# Substitutions in a minibinder against an ArpU family phage transcriptional regulator

Target, an ArpU family phage transcriptional regulator from Sharpea: MNEKQEIIRIIKQYHQAINYLHYESLCYIPATTHLIKDGPRSQGCYMSHQLEKKMRAERCIQVIEEAKNHIGEEFYFIIEQDFIKHSDKYWYLEYYSKATYYRKKKAAMQAFLAYMSLFLEFYDE

Starting design, a helical minibinder of 93 residues: MSEEEALERARRFADFLERFSNRKLELAREALEAGEDLDKVYAIARILERWFGEIARRFSGSDEASREVQRVLRRLSRKVEEVLERAARLRRA

Structure prediction before any mutation:
């Protein structure tokens, strides 16, 4: 229960970050709407807020994709198929027996969560 | 968690922190060299300084893991200060 739900929550943030960056690249947001003036902090606050969202999304994506280097390609492949891509229910039969798959999936989930525990931003709200 | 595990985790986090921050500082330097968009330079610096502050509070102890992260934060903060000083000179021109 808790391990699967925690991974789902983390991957939801991953997909949201990808969607945010994709939306930003497709939607025209002209640079002129972020003009610098001698005036007060209001316009600098808007630009800083948007850039902060972008940098948070970039951090989220890079942390999760780097998990491959820390938990290994096989474990990351299982996480990717089951949680990121939502592959066919029986995708694993090409690679594993059912018993081997469930054993490896449990290990992969635990390794992924142990790695993710290094990054406080995924656990603070 | 053993001190060895905490130190290993801190080293991995510090490596990510430095690589991510250096990539953002490179964007700031490119903006400075192009002579444009000083607002972007200040925004990057402010965002990094805020994040460094959050990290510094989390790693505020005297243990080896905290010292490792603090060492990286000091190095990165100096780079941010250099970028800000350069931006300030251009603004005064």

The site combines two parts of the target. A helical stretch presents nonpolar L51, M55 and V63 among polar E52, E58, R59, Q62 and E66. Nearby, S117 adjoins a hydrophobic patch formed by L118, the loop residue F119 and L120. The binder meets this surface with helices 1 and 2.

All structures and effects described here come from computation, not from experiment. Each mutant is compared with the current lead, which is initially the starting design.

## D39F

The substitution D39F, in binder helix 2, is predicted to destabilize the complex. The aspartate rests against target M47, whereas the mutant cannot be placed reliably on the target. Phenylalanine would ordinarily suit a methionine neighbour, so this contact does not explain the result.

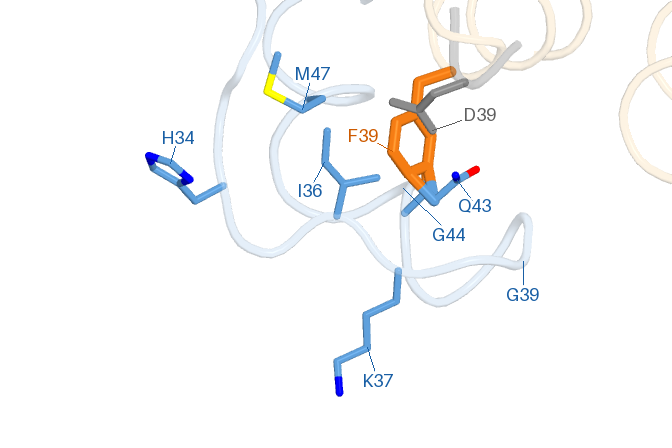
D39F, with the old side chain in gray, the new one in orange, and target residues including Q43, G44 and M47 in blue. Dashes in these pictures mark polar contacts in a single prediction; the discussion ignores those that don't recur across predictions.

## R9F

With R9F in helix 1, the modelled interaction gets weaker. Binder R9 hydrogen-bonds to target S117 and lies against L118. The mutant's position on the target is uncertain, but a phenyl ring cannot supply that hydrogen bond, which may account for the loss.

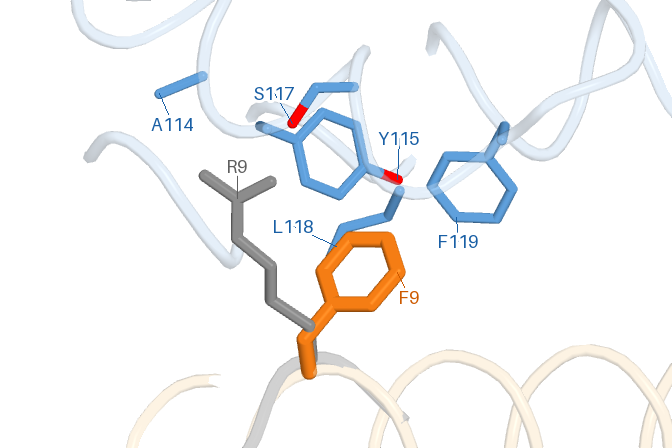
R9F laid onto the earlier design's pose, near target S117, L118 and F119.

## F20E

F20E, also in helix 1, weakens the modelled interaction. The original ring lies across target M55, E58, R59 and Q62, and no dependable arrangement emerges with glutamate. The substitution probably sacrifices packing while bringing a negative charge close to target E58.

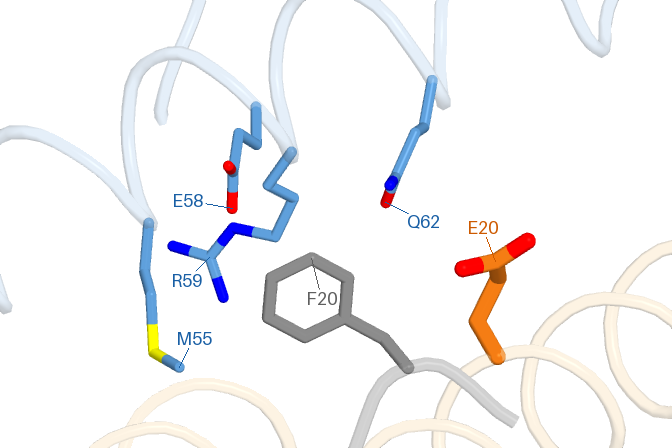
F20E beside target M55, E58, R59 and Q62.

## I47F

In helix 2, I47F is predicted to stabilize the complex greatly. Isoleucine touches target L51, E52 and M55; with phenylalanine the binder shifts, and the ring meets target M55, R56 and R59. Methionine and the long arginine side chains plausibly make a good bed for an aromatic ring.

Elsewhere, binder F13, F16 and K40 gain packing against target L118, E66 and L51, respectively. Binder R9 and R12 leave target L118, and binder F16 leaves target R59, so the benefit may extend beyond the ring itself. This mutant becomes the current lead.

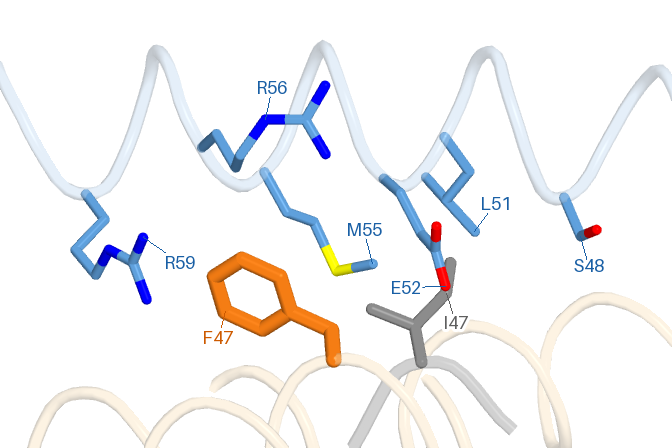
I47F among target L51, E52, M55, R56 and R59.

## R91I

R91I leaves the modelled interaction essentially unchanged. Neither arginine nor isoleucine makes a lasting contact with the target from this position in helix 3, and the substitution is not kept.

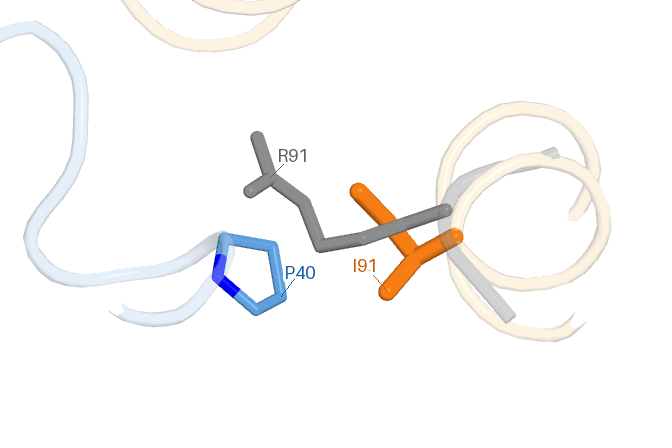
R91I and target P40, with the old binder laid onto the new pose.

## F13L

The modelled interaction gets much stronger with F13L in helix 1. Phenylalanine contacts target L118 and F119, while leucine retains only F119. Binder F16 also loses target F119, but binder W51 and I55 now reach it, and binder F59 reaches target L118.

The smaller side chain appears to let helix 2 close onto the hydrophobic patch, showing how a residue can touch less while its neighbours touch more. F13L joins I47F in the current lead.

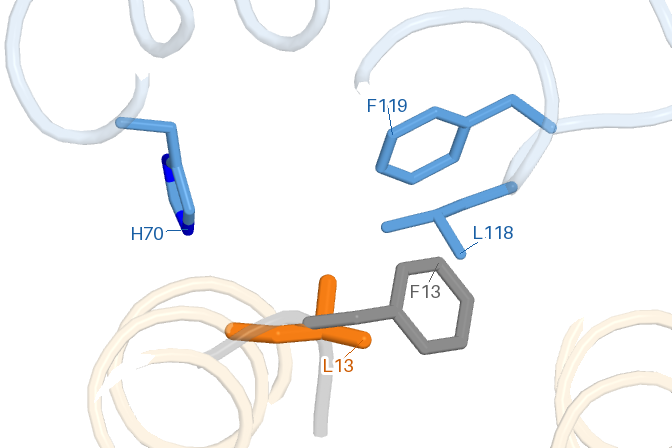
F13L with target H70, L118 and F119.

## F20P

F20P is predicted to destabilize the complex. In the current lead the ring lies against target R59 and Q62, whereas proline only grazes Q62. Among other changes, binder R23 loses its hydrogen bond to target Q62. Reduced packing is a likely cause, and proline, which lacks a backbone amide hydrogen, may also disturb helix 1.

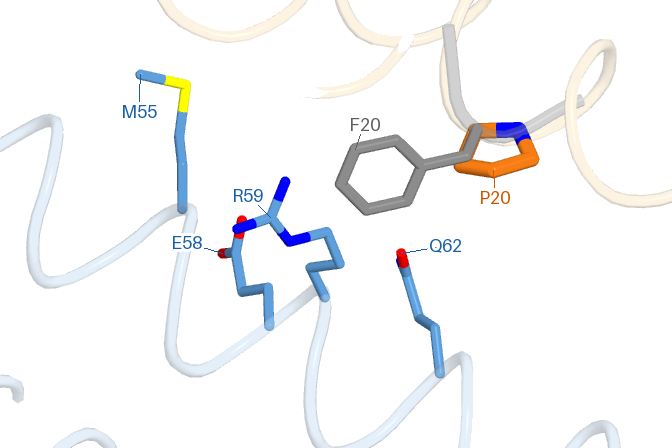
F20P facing target M55, E58, R59 and Q62.

## W51E

Introducing W51E into helix 2 makes the modelled interaction weaker. Tryptophan packs against target R59 and F119 and hydrogen-bonds to E121. Glutamate instead forms a salt bridge with target R59, and both touches and hydrogen-bonds to target Y123.

Helix 1 gains some contacts, but binder I55, R58 and F59 lose theirs with the target segment from S117 to F119. The new polar interactions apparently cannot repay the loss of a large aromatic surface.

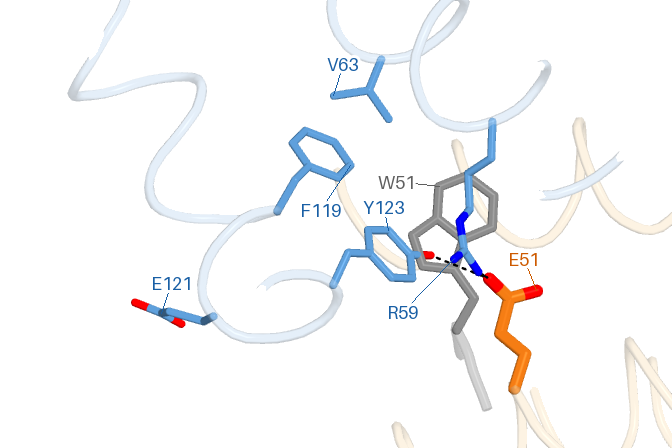
W51E near target R59, F119, E121 and Y123.

## L13H

A large predicted destabilization follows from L13H in helix 1. Histidine touches target L118 as well as F119, just as phenylalanine does here, and binder W51, I55 and F59 withdraw from that patch. Both rings therefore seem to obstruct helix 2, and histidine's polarity may add a further cost.

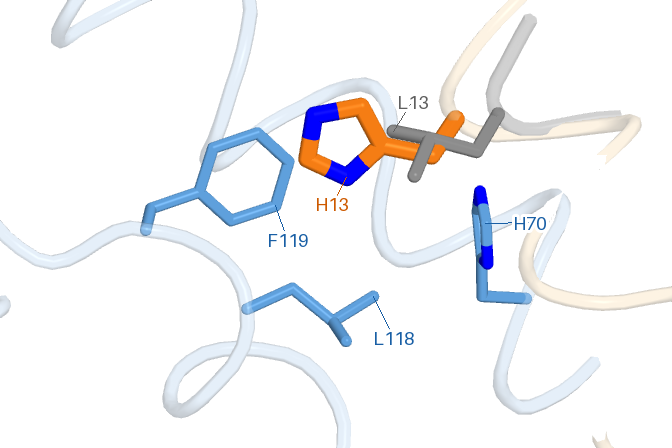
L13H beside target H70, L118 and F119.

## F16W

F16W, in helix 1, makes the modelled interaction much weaker. Tryptophan keeps phenylalanine's contacts with target Q62, V63 and E66 and extends to F119. Meanwhile, binder W51 and F59 lose target F119 and L118, respectively. The larger ring may crowd the interface, although the contacts alone do not explain so large an effect.

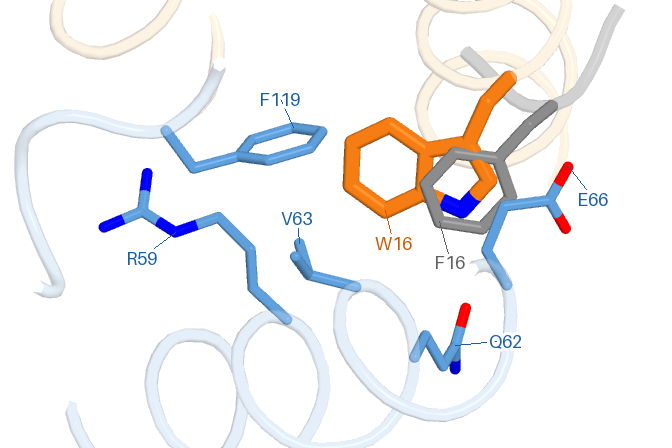
F16W among target Q62, V63, E66 and F119.

## F16K

At the same position, F16K is predicted to destabilize the complex severely. The ring's packing against target Q62, V63 and E66 gives way to a complex with no well-defined geometry. Lysine could in principle pair with target E66, but this result and F16W together suggest a need for phenylalanine's size and nonpolar character.

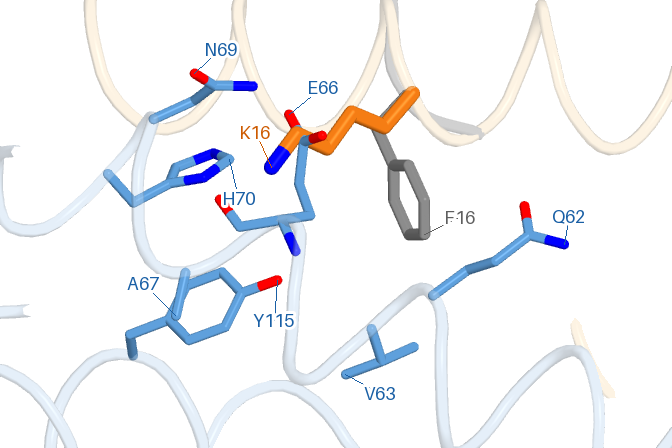
F16K laid onto the earlier design's pose, near target Q62, V63 and E66.

## R12E

The modelled interaction weakens when R12E is made in helix 1. Both side chains rest against target H70. Binder F16 and R58 gain contacts, but binder W51, I55 and F59 come away from target F119 and L118. A short acidic side chain may be poorly suited to the edge of this hydrophobic patch.

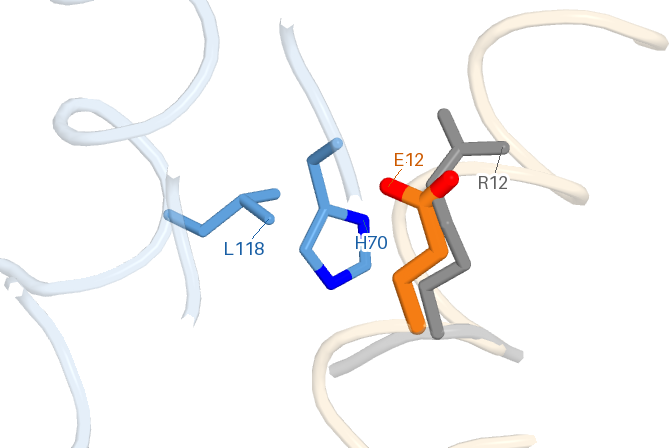
R12E with target H70 and L118, the old binder laid onto the new pose.

## R12I

R12I is predicted to stabilize the complex. Isoleucine preserves the contact with target H70 and adds L118, suggesting that a branched nonpolar group fits here better than either charged residue. Binder R9 gains hydrogen bonds to target S117 and the A114 backbone, and binder F16 regains target R59.

The improvement comes even though binder F20 leaves target Q62 and binder W51 and I55 leave target F119, so those contacts are not indispensable. R12I is carried forward with F13L and I47F.

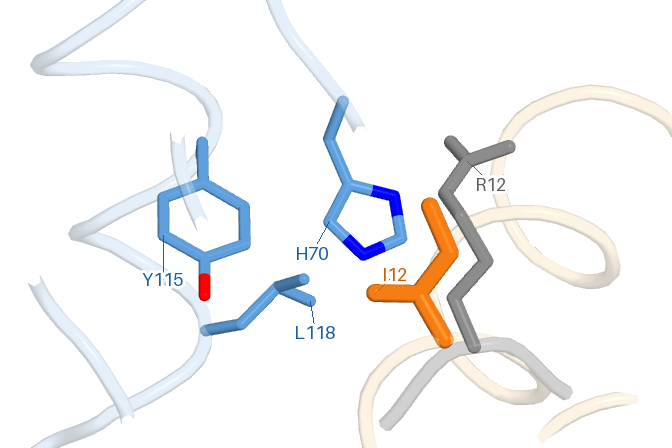
R12I with target H70, Y115 and L118, the old binder laid onto the new pose.

## K40I

Predicted stability stays about the same with K40I in helix 2. Isoleucine lies against target L51 just as lysine does, perhaps because lysine's methylene groups already offer comparable packing. The current lead keeps lysine.

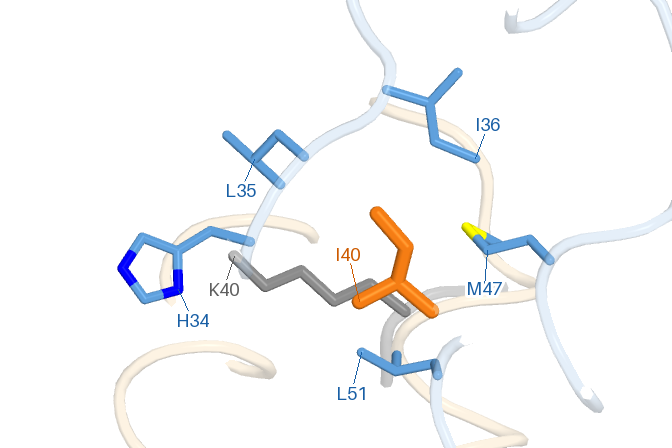
K40I near target residues including M47 and L51.

## F20T

With F20T in helix 1, the modelled interaction gets weaker. Phenylalanine now packs against target E58 and R59, while threonine merely brushes Q62. Binder F16 loses target R59, binder R23 loses its hydrogen bond to target Q62, and binder E54 approaches the similarly charged target E121. As with glutamate and proline, removing the broad ring is the likely problem.

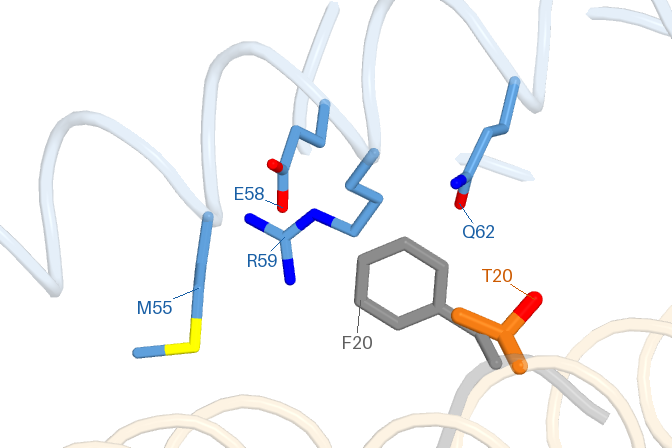
F20T beside target M55, E58, R59 and Q62.

## K40L

K40L has no appreciable effect on the modelled interaction. Leucine takes over lysine's contact between helix 2 and target L51, but the added hydrophobicity brings no evident advantage, and the current lead stands.

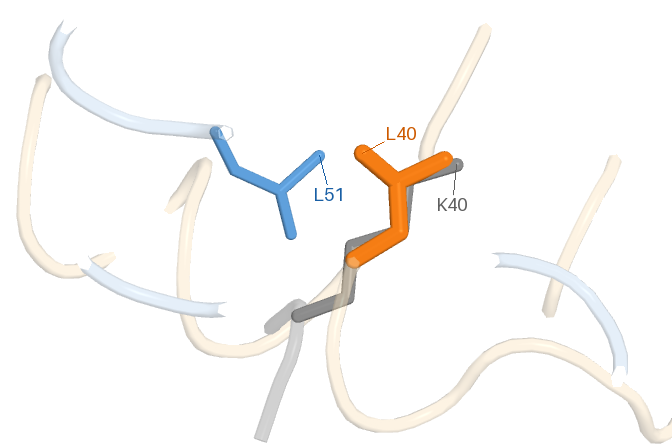
K40L next to target L51.

## R50E

The charge reversal R50E, in helix 2, is predicted to be roughly neutral. Arginine forms a salt bridge with target E52, while glutamate makes no persistent contact. The bridge seems to contribute little, as is common when water competes for the charges. The substitution is not adopted.

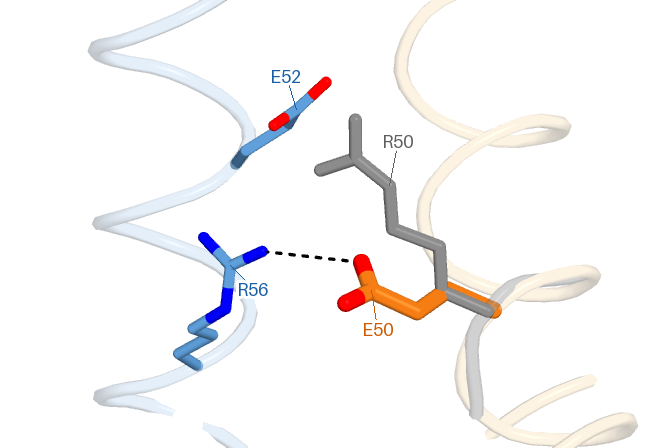
R50E with target E52 and R56.

## K40A

After K40A, the modelled interaction remains much as it was. Alanine scarcely reaches target L51, against which lysine packs. Together with the isoleucine and leucine mutants, this implies that little depends on this helix 2 side chain. The current lead is retained.

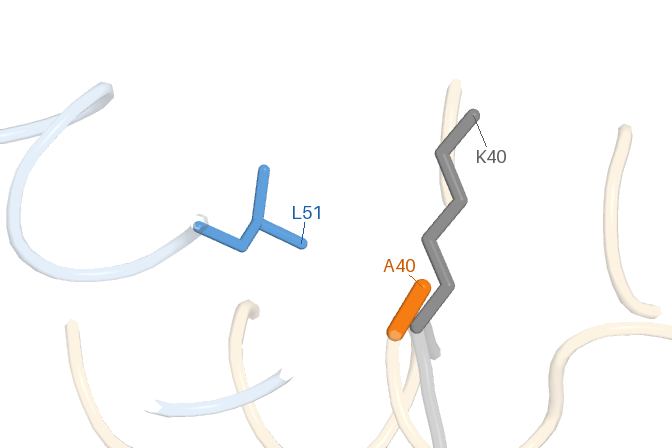
K40A opposite target L51.

## The design with R12I, F13L and I47F

The best design of the series carries R12I, F13L and I47F. Its modelled interaction is much stronger than that of the starting design, and its interface is predicted with confidence.

Final sequence: MSEEEALERARILADFLERFSNRKLELAREALEAGEDLDKVYAIARFLERWFGEIARRFSGSDEASREVQRVLRRLSRKVEEVLERAARLRRA

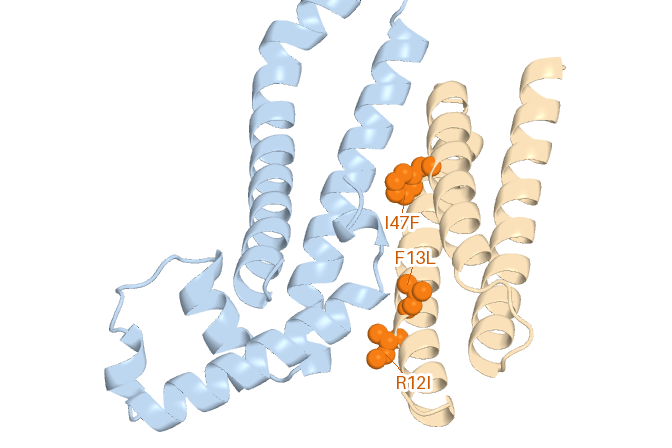
The whole final complex, with the target in pale blue, the binder in pale orange, and the side chains changed by R12I, F13L and I47F as orange spheres.

## What this target wants from a binder

The predictions favor aromatic packing along the target helix from M55 to E66, supplied by binder F16, F20, F47 and W51, all of which touch target R59. Near target L118 and F119, they favor aliphatic side chains, with isoleucine at binder position 12 and leucine at 13.

Polar contacts surround this core. Binder R9 and R58 hydrogen-bond to the target around S117, while binder R19, R23 and K24 pair with target E66, Q62 and E58, respectively. Of these binder residues only R9 is varied, and arginine is preferred to phenylalanine. Binder positions 40, 50 and 91 tolerate the substitutions tried.

The predictions argue against rings at binder position 13, tryptophan or lysine at 16, removal of the ring at 20, glutamate at 12 or 51, and phenylalanine at 39. Overall, they favor nonpolar side chains sized to each part of the site over extra bulk or an additional salt bridge.